Q: How can a small helical protein grip a surface where greasy side chains and exposed backbone lie among acidic groups? The target is a thioredoxin-like protein from Aspergillus, and the binder has 75 residues.

Target sequence: MPCIPIEDPDQFQDLIGRPEPTIIHFFDGESGDPGPELGLLLNEDHPGGETTTFCADMSAIDIGRDLGQLPMTVLYRDGEEVDDAEAGDMGKFLELCERATEE

Starting binder: NEEAYAGLSPEERMRAMAEASSREYIEKKIEEVRRGRGSRRMYRVLNMHAKFLRRMGFTELLRQKEELMEAIRRQ

Predicted structure:
Amino acid sequence: MPCIPIEDPDQFQDLIGRPEPTIIHFFDGESGDPGPELGLLLNEDHPGGETTTFCADMSAIDIGRDLGQLPMTVLYRDGEEVDDAEAGDMGKFLELCERATEE
Amino acid sequence: NEEAYAGLSPEERMRAMAEASSREYIEKKIEEVRRGRGSRRMYRVLNMHAKFLRRMGFTELLRQKEELMEAIRRQ
């Protein structure tokens, strides 16, 4: 299942507050490089059938949080950031995907 | 390490990090599968990763990953 774009801050708050794991890939759509992870998240062969994955263009929405360097990927559970992967850390990104699907 | 990347463009740095982290991930999974810890969910994530390795041109890592995925299927 391809990643689902987050279009407003209330949607973001609802998603990260869920009991199930949520993966969000954050990128800056105006910088022109959303990172290699976004292309993978758009692929329907992704394990997304058991993992809900989302993407957020930080140039388009303001979620009221400073995430530091973009792009990056964050795993959330119960309103808390469980872990994250910085841009280009493909191995850690994949570990986050495993953790989200094994639950 | 990141100090070793100081002279690289952002794209060159991201590519180098992606290759190194991909290699580390594959080596870790090879060991897990040798210990009988392969799973269907691991296979799905490895399959997604193969598309990335092909796109980036990391062909030796892609070969290792394909052998790993076959090993999981045989378990």

A: It has to cover the nonpolar atoms while giving polar groups suitable partners. At the start, the binder's first helix runs along target residues 86 to 98, while its second meets the target's L40, P47 and L94. All structures and outcomes here are computed, with no experimental measurement behind them.

Q: The starting design is the current lead. What does S21→M + K29→E do in the first trial?

A: It is computed to be highly unfavorable, and no reliable pose emerges. Binder S21 hydrogen-bonds to the backbone of target M90 and G91, which methionine's side chain cannot do. Binder K29 pairs with target E98, which glutamate would probably repel.

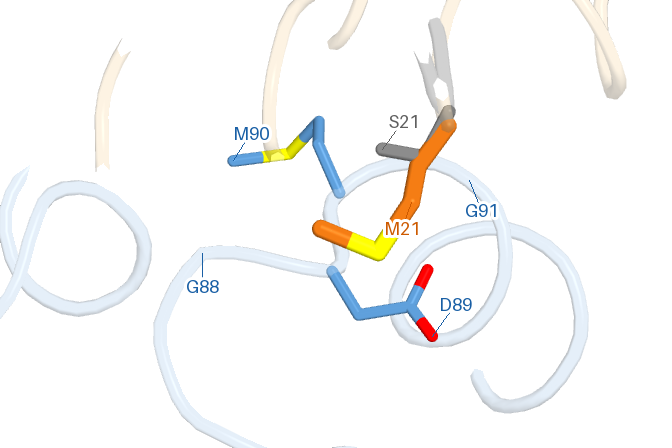
S21→M overlaid on the earlier pose near target D89, M90 and G91, with the old side chain gray, the new orange and target residues blue. The close-ups each come from a single predicted structure, whose polar contacts are dashed; a bond that most other predictions lack is treated as absent in the text.

Q: And E2→I + K29→Y + M48→S?

A: This is a far poorer predicted binder, with no dependable placement. Binder E2 has no steady contact to lose, but tyrosine lacks the charge that pairs with target E98, and serine is probably too short to replace methionine against target L40 and P47.

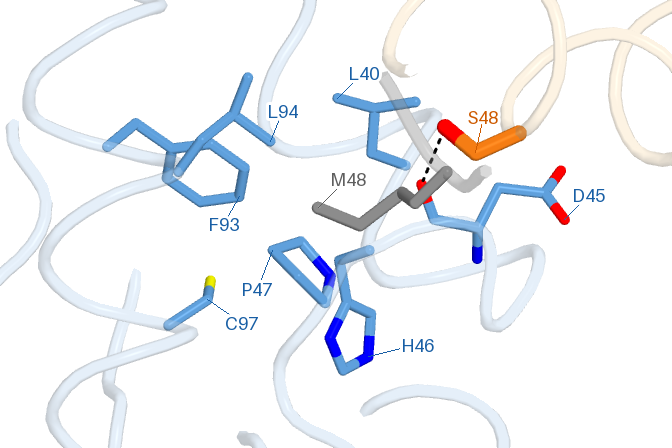
M48→S near target L40, H46 and P47.

Q: How does S21→E + R41→L + F52→Y fare?

A: A much weaker binder is expected, and its position is uncertain. Glutamate would crowd an acid against target D89, leucine gives up arginine's hydrogen bonds to the backbone of target T101 and E102, and tyrosine brings a hydroxyl to the target's nonpolar P36, L40 and M90. Any of these could contribute.

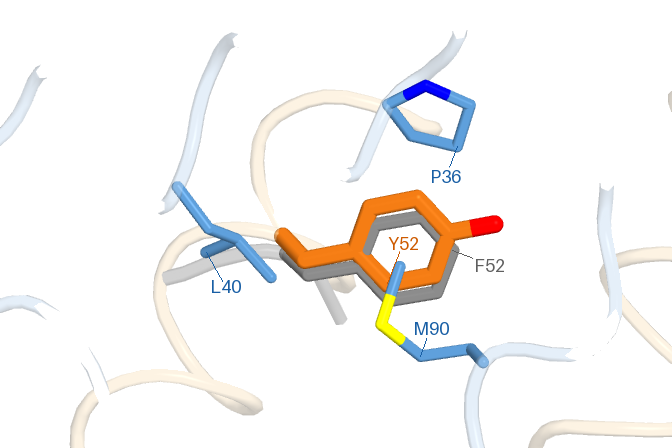
F52→Y beside target P36, L40 and M90.

Q: What about M17→Y + R55→K?

A: The pair is computed to be favorable and becomes the current lead. Binder Y17 keeps methionine's contacts with target E86, G88 and D89 and adds a hydrogen bond to E86, a plausible benefit. Binder position 55 only grazes the target with either residue. Binder R41 also shifts, gaining a salt bridge to target E103, so the credit is uncertain.

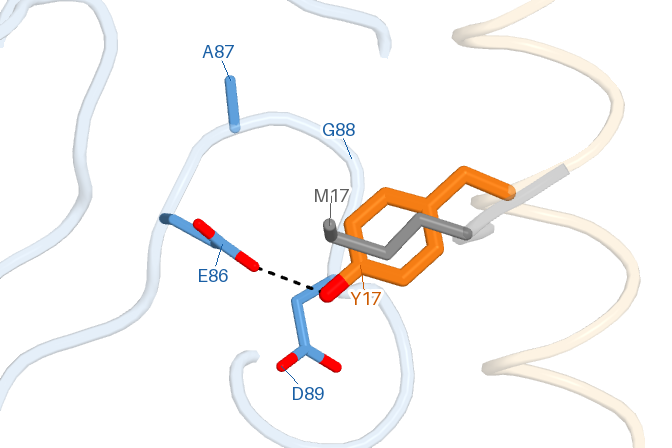
M17→Y against target E86, G88 and D89.

Q: Next is Y17→M + I30→R + M69→K. What happens?

A: The result is a far poorer predicted binder. The hydrogen bond to target E86 disappears, binder M17 only brushes that loop, and binder M14 leaves target P36 and A87. Binder positions 30 and 69 have no steady target contact, though a charge replacing isoleucine might disturb the binder's own packing.

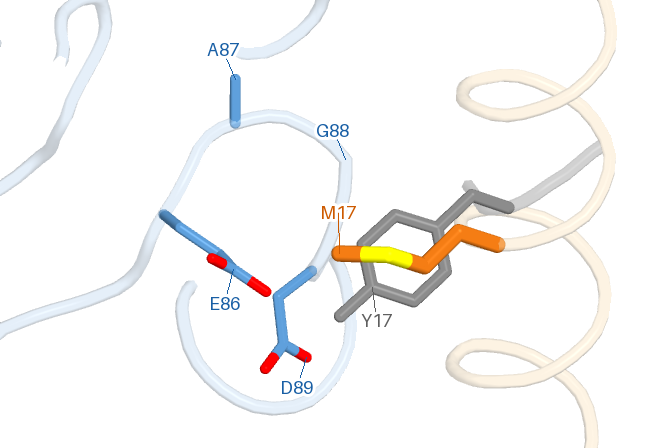
Y17→M beside target E86, A87 and G88.

Q: And Y17→M + A18→N + E66→R?

A: This is expected to be a stronger binder, and it takes over as the current lead. Binder A18 had only glancing contacts, whereas N18 rests on target G88, bonds to it backbone to backbone, and hydrogen-bonds to the backbone of target M90. That may outweigh tyrosine's departure, which leaves binder M17 touching just G88. Binder R66 makes no steady contact. Evidently Y17 is dispensable in this combination.

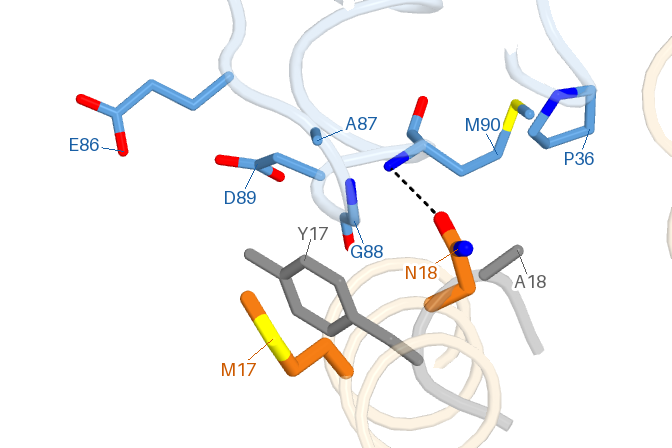
Y17→M + A18→N along target E86 to M90.

Q: What comes of Y25→E + K29→I + R41→F?

A: The combination is computed to be strongly unfavorable, leaving no trustworthy pose. In the current lead, binder Y25 lies on target G91, L94 and E95, and Y25, K29 and R41 all meet target E98. Removing positive charges and adding an acid probably suits this acidic helix badly.

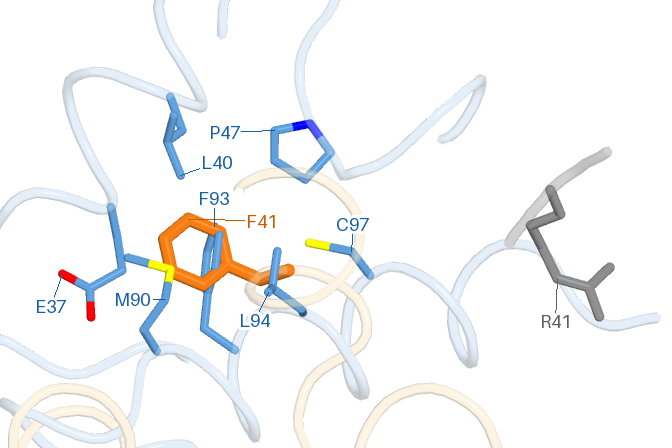
R41→F overlaid on the earlier pose, with target L40, P47, F93 and L94.

Q: How about Y25→L + M48→Q?

A: It is a much poorer predicted binder, without a settled pose. Leucine lacks tyrosine's broad ring and its hydrogen bond to target E98. Glutamine puts a polar amide where methionine contacts target H46 and P47.

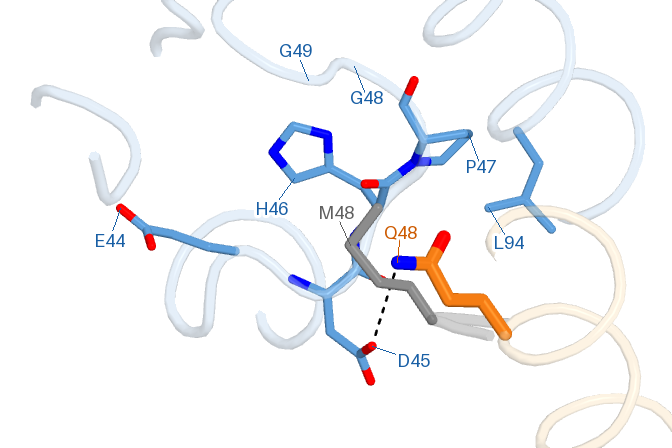
M48→Q near target H46 and P47.

Q: What does S22→W + Y25→T give?

A: The variant is expected to bind far more weakly, and it cannot be placed reliably. Binder S22 just skims target M90 and G91, where tryptophan may lack room. Threonine probably cannot span the target helix as tyrosine does.

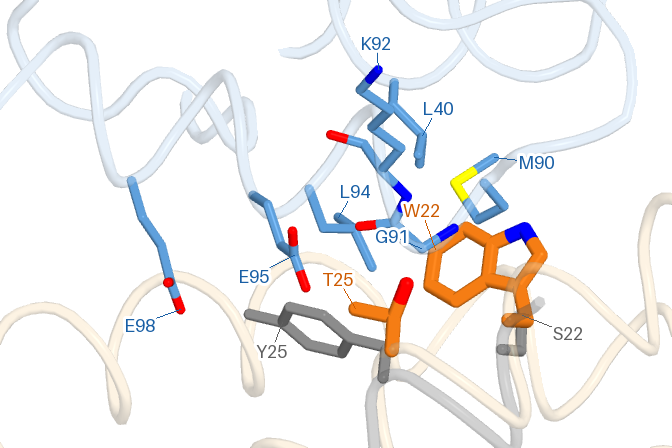
S22→W + Y25→T overlaid on the earlier pose near target G91, L94 and E98.

Q: And M17→Q + K28→G + K29→M?

A: These swaps are computed to be very unfavorable, with no convincing pose. Binder M17 touches only target G88, but the lysines form salt bridges to target E95 and E98 that neither replacement can make. Glycine may also loosen the binder's helix.

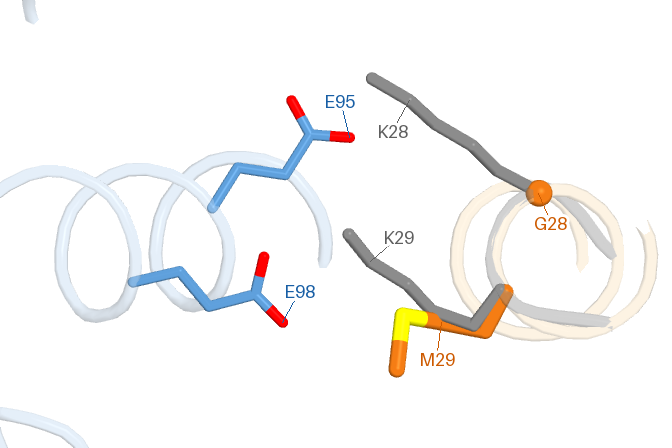
K28→G + K29→M overlaid on the earlier pose, facing target E95 and E98.

Q: What follows from S21→L + Y25→A + R41→M?

A: A far poorer predicted binder results, its placement unresolved. Leucine cannot copy serine's hydrogen bonds to target D89, M90 and G91. Alanine strips the ring from target L94, and methionine cannot keep arginine's salt bridge to target E102.

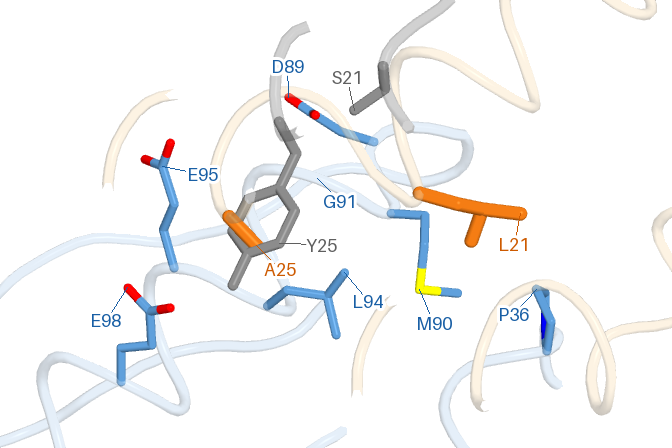
S21→L + Y25→A overlaid on the earlier pose near target D89, G91 and L94.

Q: How does M17→R + R44→Y compare?

A: It is expected to be a weaker binder than the current lead. Binder R17 still touches target G88, and Y44 settles against target P47, where the old arginine merely grazed target D45. These contacts do not explain the decline.

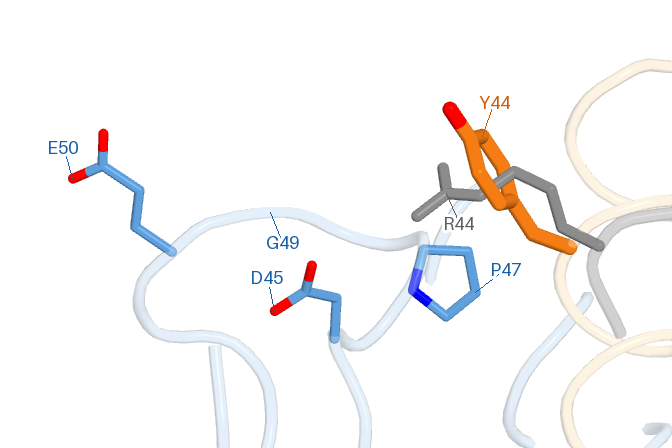
R44→Y near target D45 and P47.

Q: What about K65→A + L68→I + M69→K?

A: This is a better predicted binder and is carried forward as the current lead. All three positions lie in the binder's third helix, with no steady target contact before or after. Binder M48 newly reaches target F93, so the helices may settle differently, but no single swap can be credited.

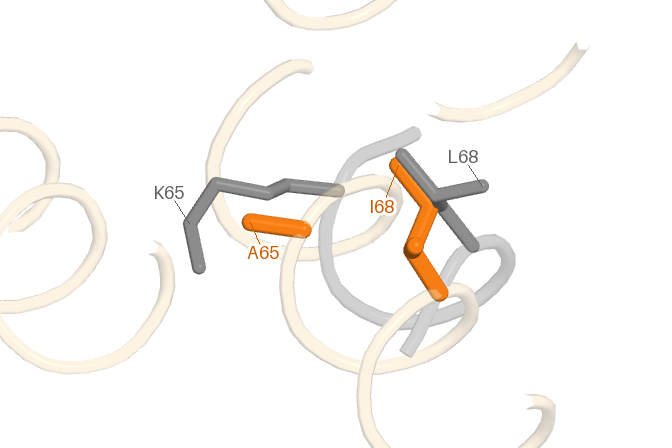
K65→A + L68→I, with no target residue near enough to draw.

Q: And N18→L + E19→R + K69→M?

A: The trial is computed to be highly unfavorable, and the binder sits differently. Binder L18 lies against target P36, G39 and L40 in place of asparagine's hydrogen bonds to target G88 and M90, which suggests those bonds help hold the orientation. Binder positions 19 and 69 remain without steady contacts.

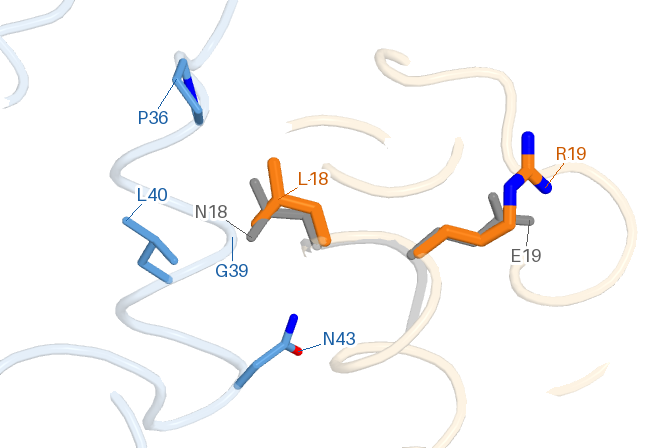
N18→L + E19→R, with the old binder overlaid on the new pose near target P36, G39 and L40.

Q: What is the effect of Y25→M + H49→F?

A: It gives a much poorer predicted binder and no firm pose. Binder Y25 and H49 both lie against target L94. Flexible methionine may cover the helix less well than a flat ring, and phenylalanine loses histidine's polar nitrogens.

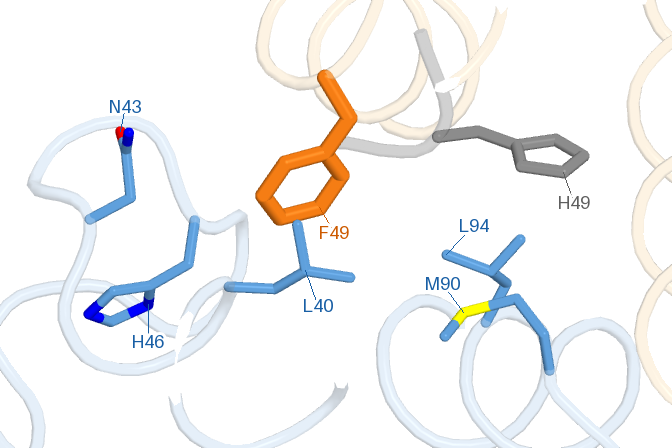
H49→F overlaid on the earlier pose near target L40, M90 and L94.

Q: How does N18→Q + H49→Y + F52→W do?

A: It is expected to be a far weaker binder. Binder Q18 still touches target G88 but loses asparagine's hydrogen bonds, perhaps because it is longer. Binder Y49 adds target M90 to its L94 contact, while W52 keeps target P36 and M90 but loses L40. The larger rings may fit less closely.

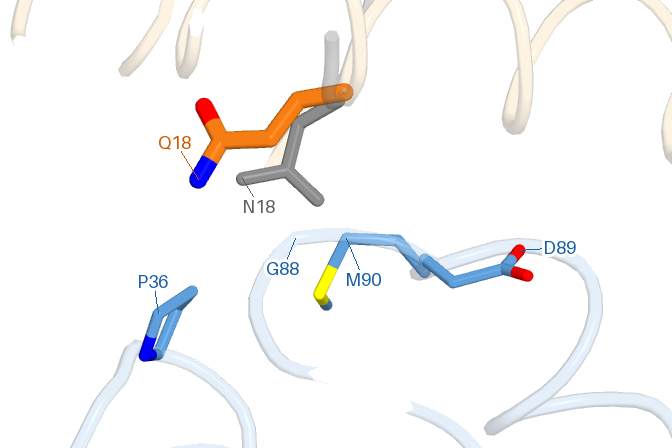
N18→Q beside target G88, D89 and M90.

Q: And S21→Q + H49→F?

A: This pair is computed to be strongly unfavorable. Binder Q21 bonds to the backbone of target G88, giving up serine's bonds to target D89, M90 and G91, and binder N18 loses its backbone bond to G88. Binder F49 still touches target L94. Glutamine's bulk plausibly dislodges the first helix, despite a new salt bridge between binder K55 and target E44.

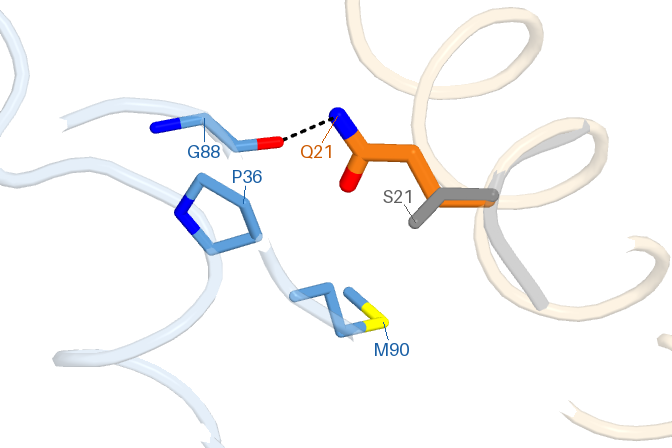
S21→Q, with the old binder overlaid on the new pose near target P36, G88 and M90.

Q: Which design comes out best overall?

A: The one carrying A18→N + R55→K + K65→A + E66→R + L68→I + M69→K. It is a far better predicted binder than the start, with a confidently modelled interface.

Final binder: NEEAYAGLSPEERMRAMNEASSREYIEKKIEEVRRGRGSRRMYRVLNMHAKFLRKMGFTELLRQAREIKEAIRRQ

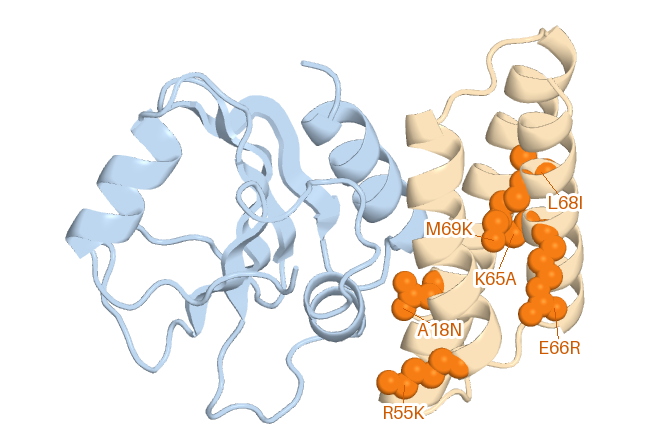
The final complex, with the target pale blue, the binder pale orange and side chains that differ from the start as orange spheres.

Q: What does this target want from a binder?

A: The predictions favor small polar side chains, binder N18 and S21, against the exposed backbone of target G88 to G91. They favor an aromatic Y25 across the target's G91 to E98 helix, with binder K28, K29 and R41 supplying positive charge near target E95, E98 and E102.

On the binder's second helix, nonpolar V45, M48 and F52 cover the patch formed by target P36, L40, P47, M90 and L94. Binder H49 also meets L94, and binder K51 reaches target N43 and D45.

The predictions argue against longer or greasy residues at binder positions 18 and 21, losing the ring at 25 or the positive charges, polar residues at 48, and larger rings at 49 and 52. Because swaps always come in groups, each of these preferences is an inference.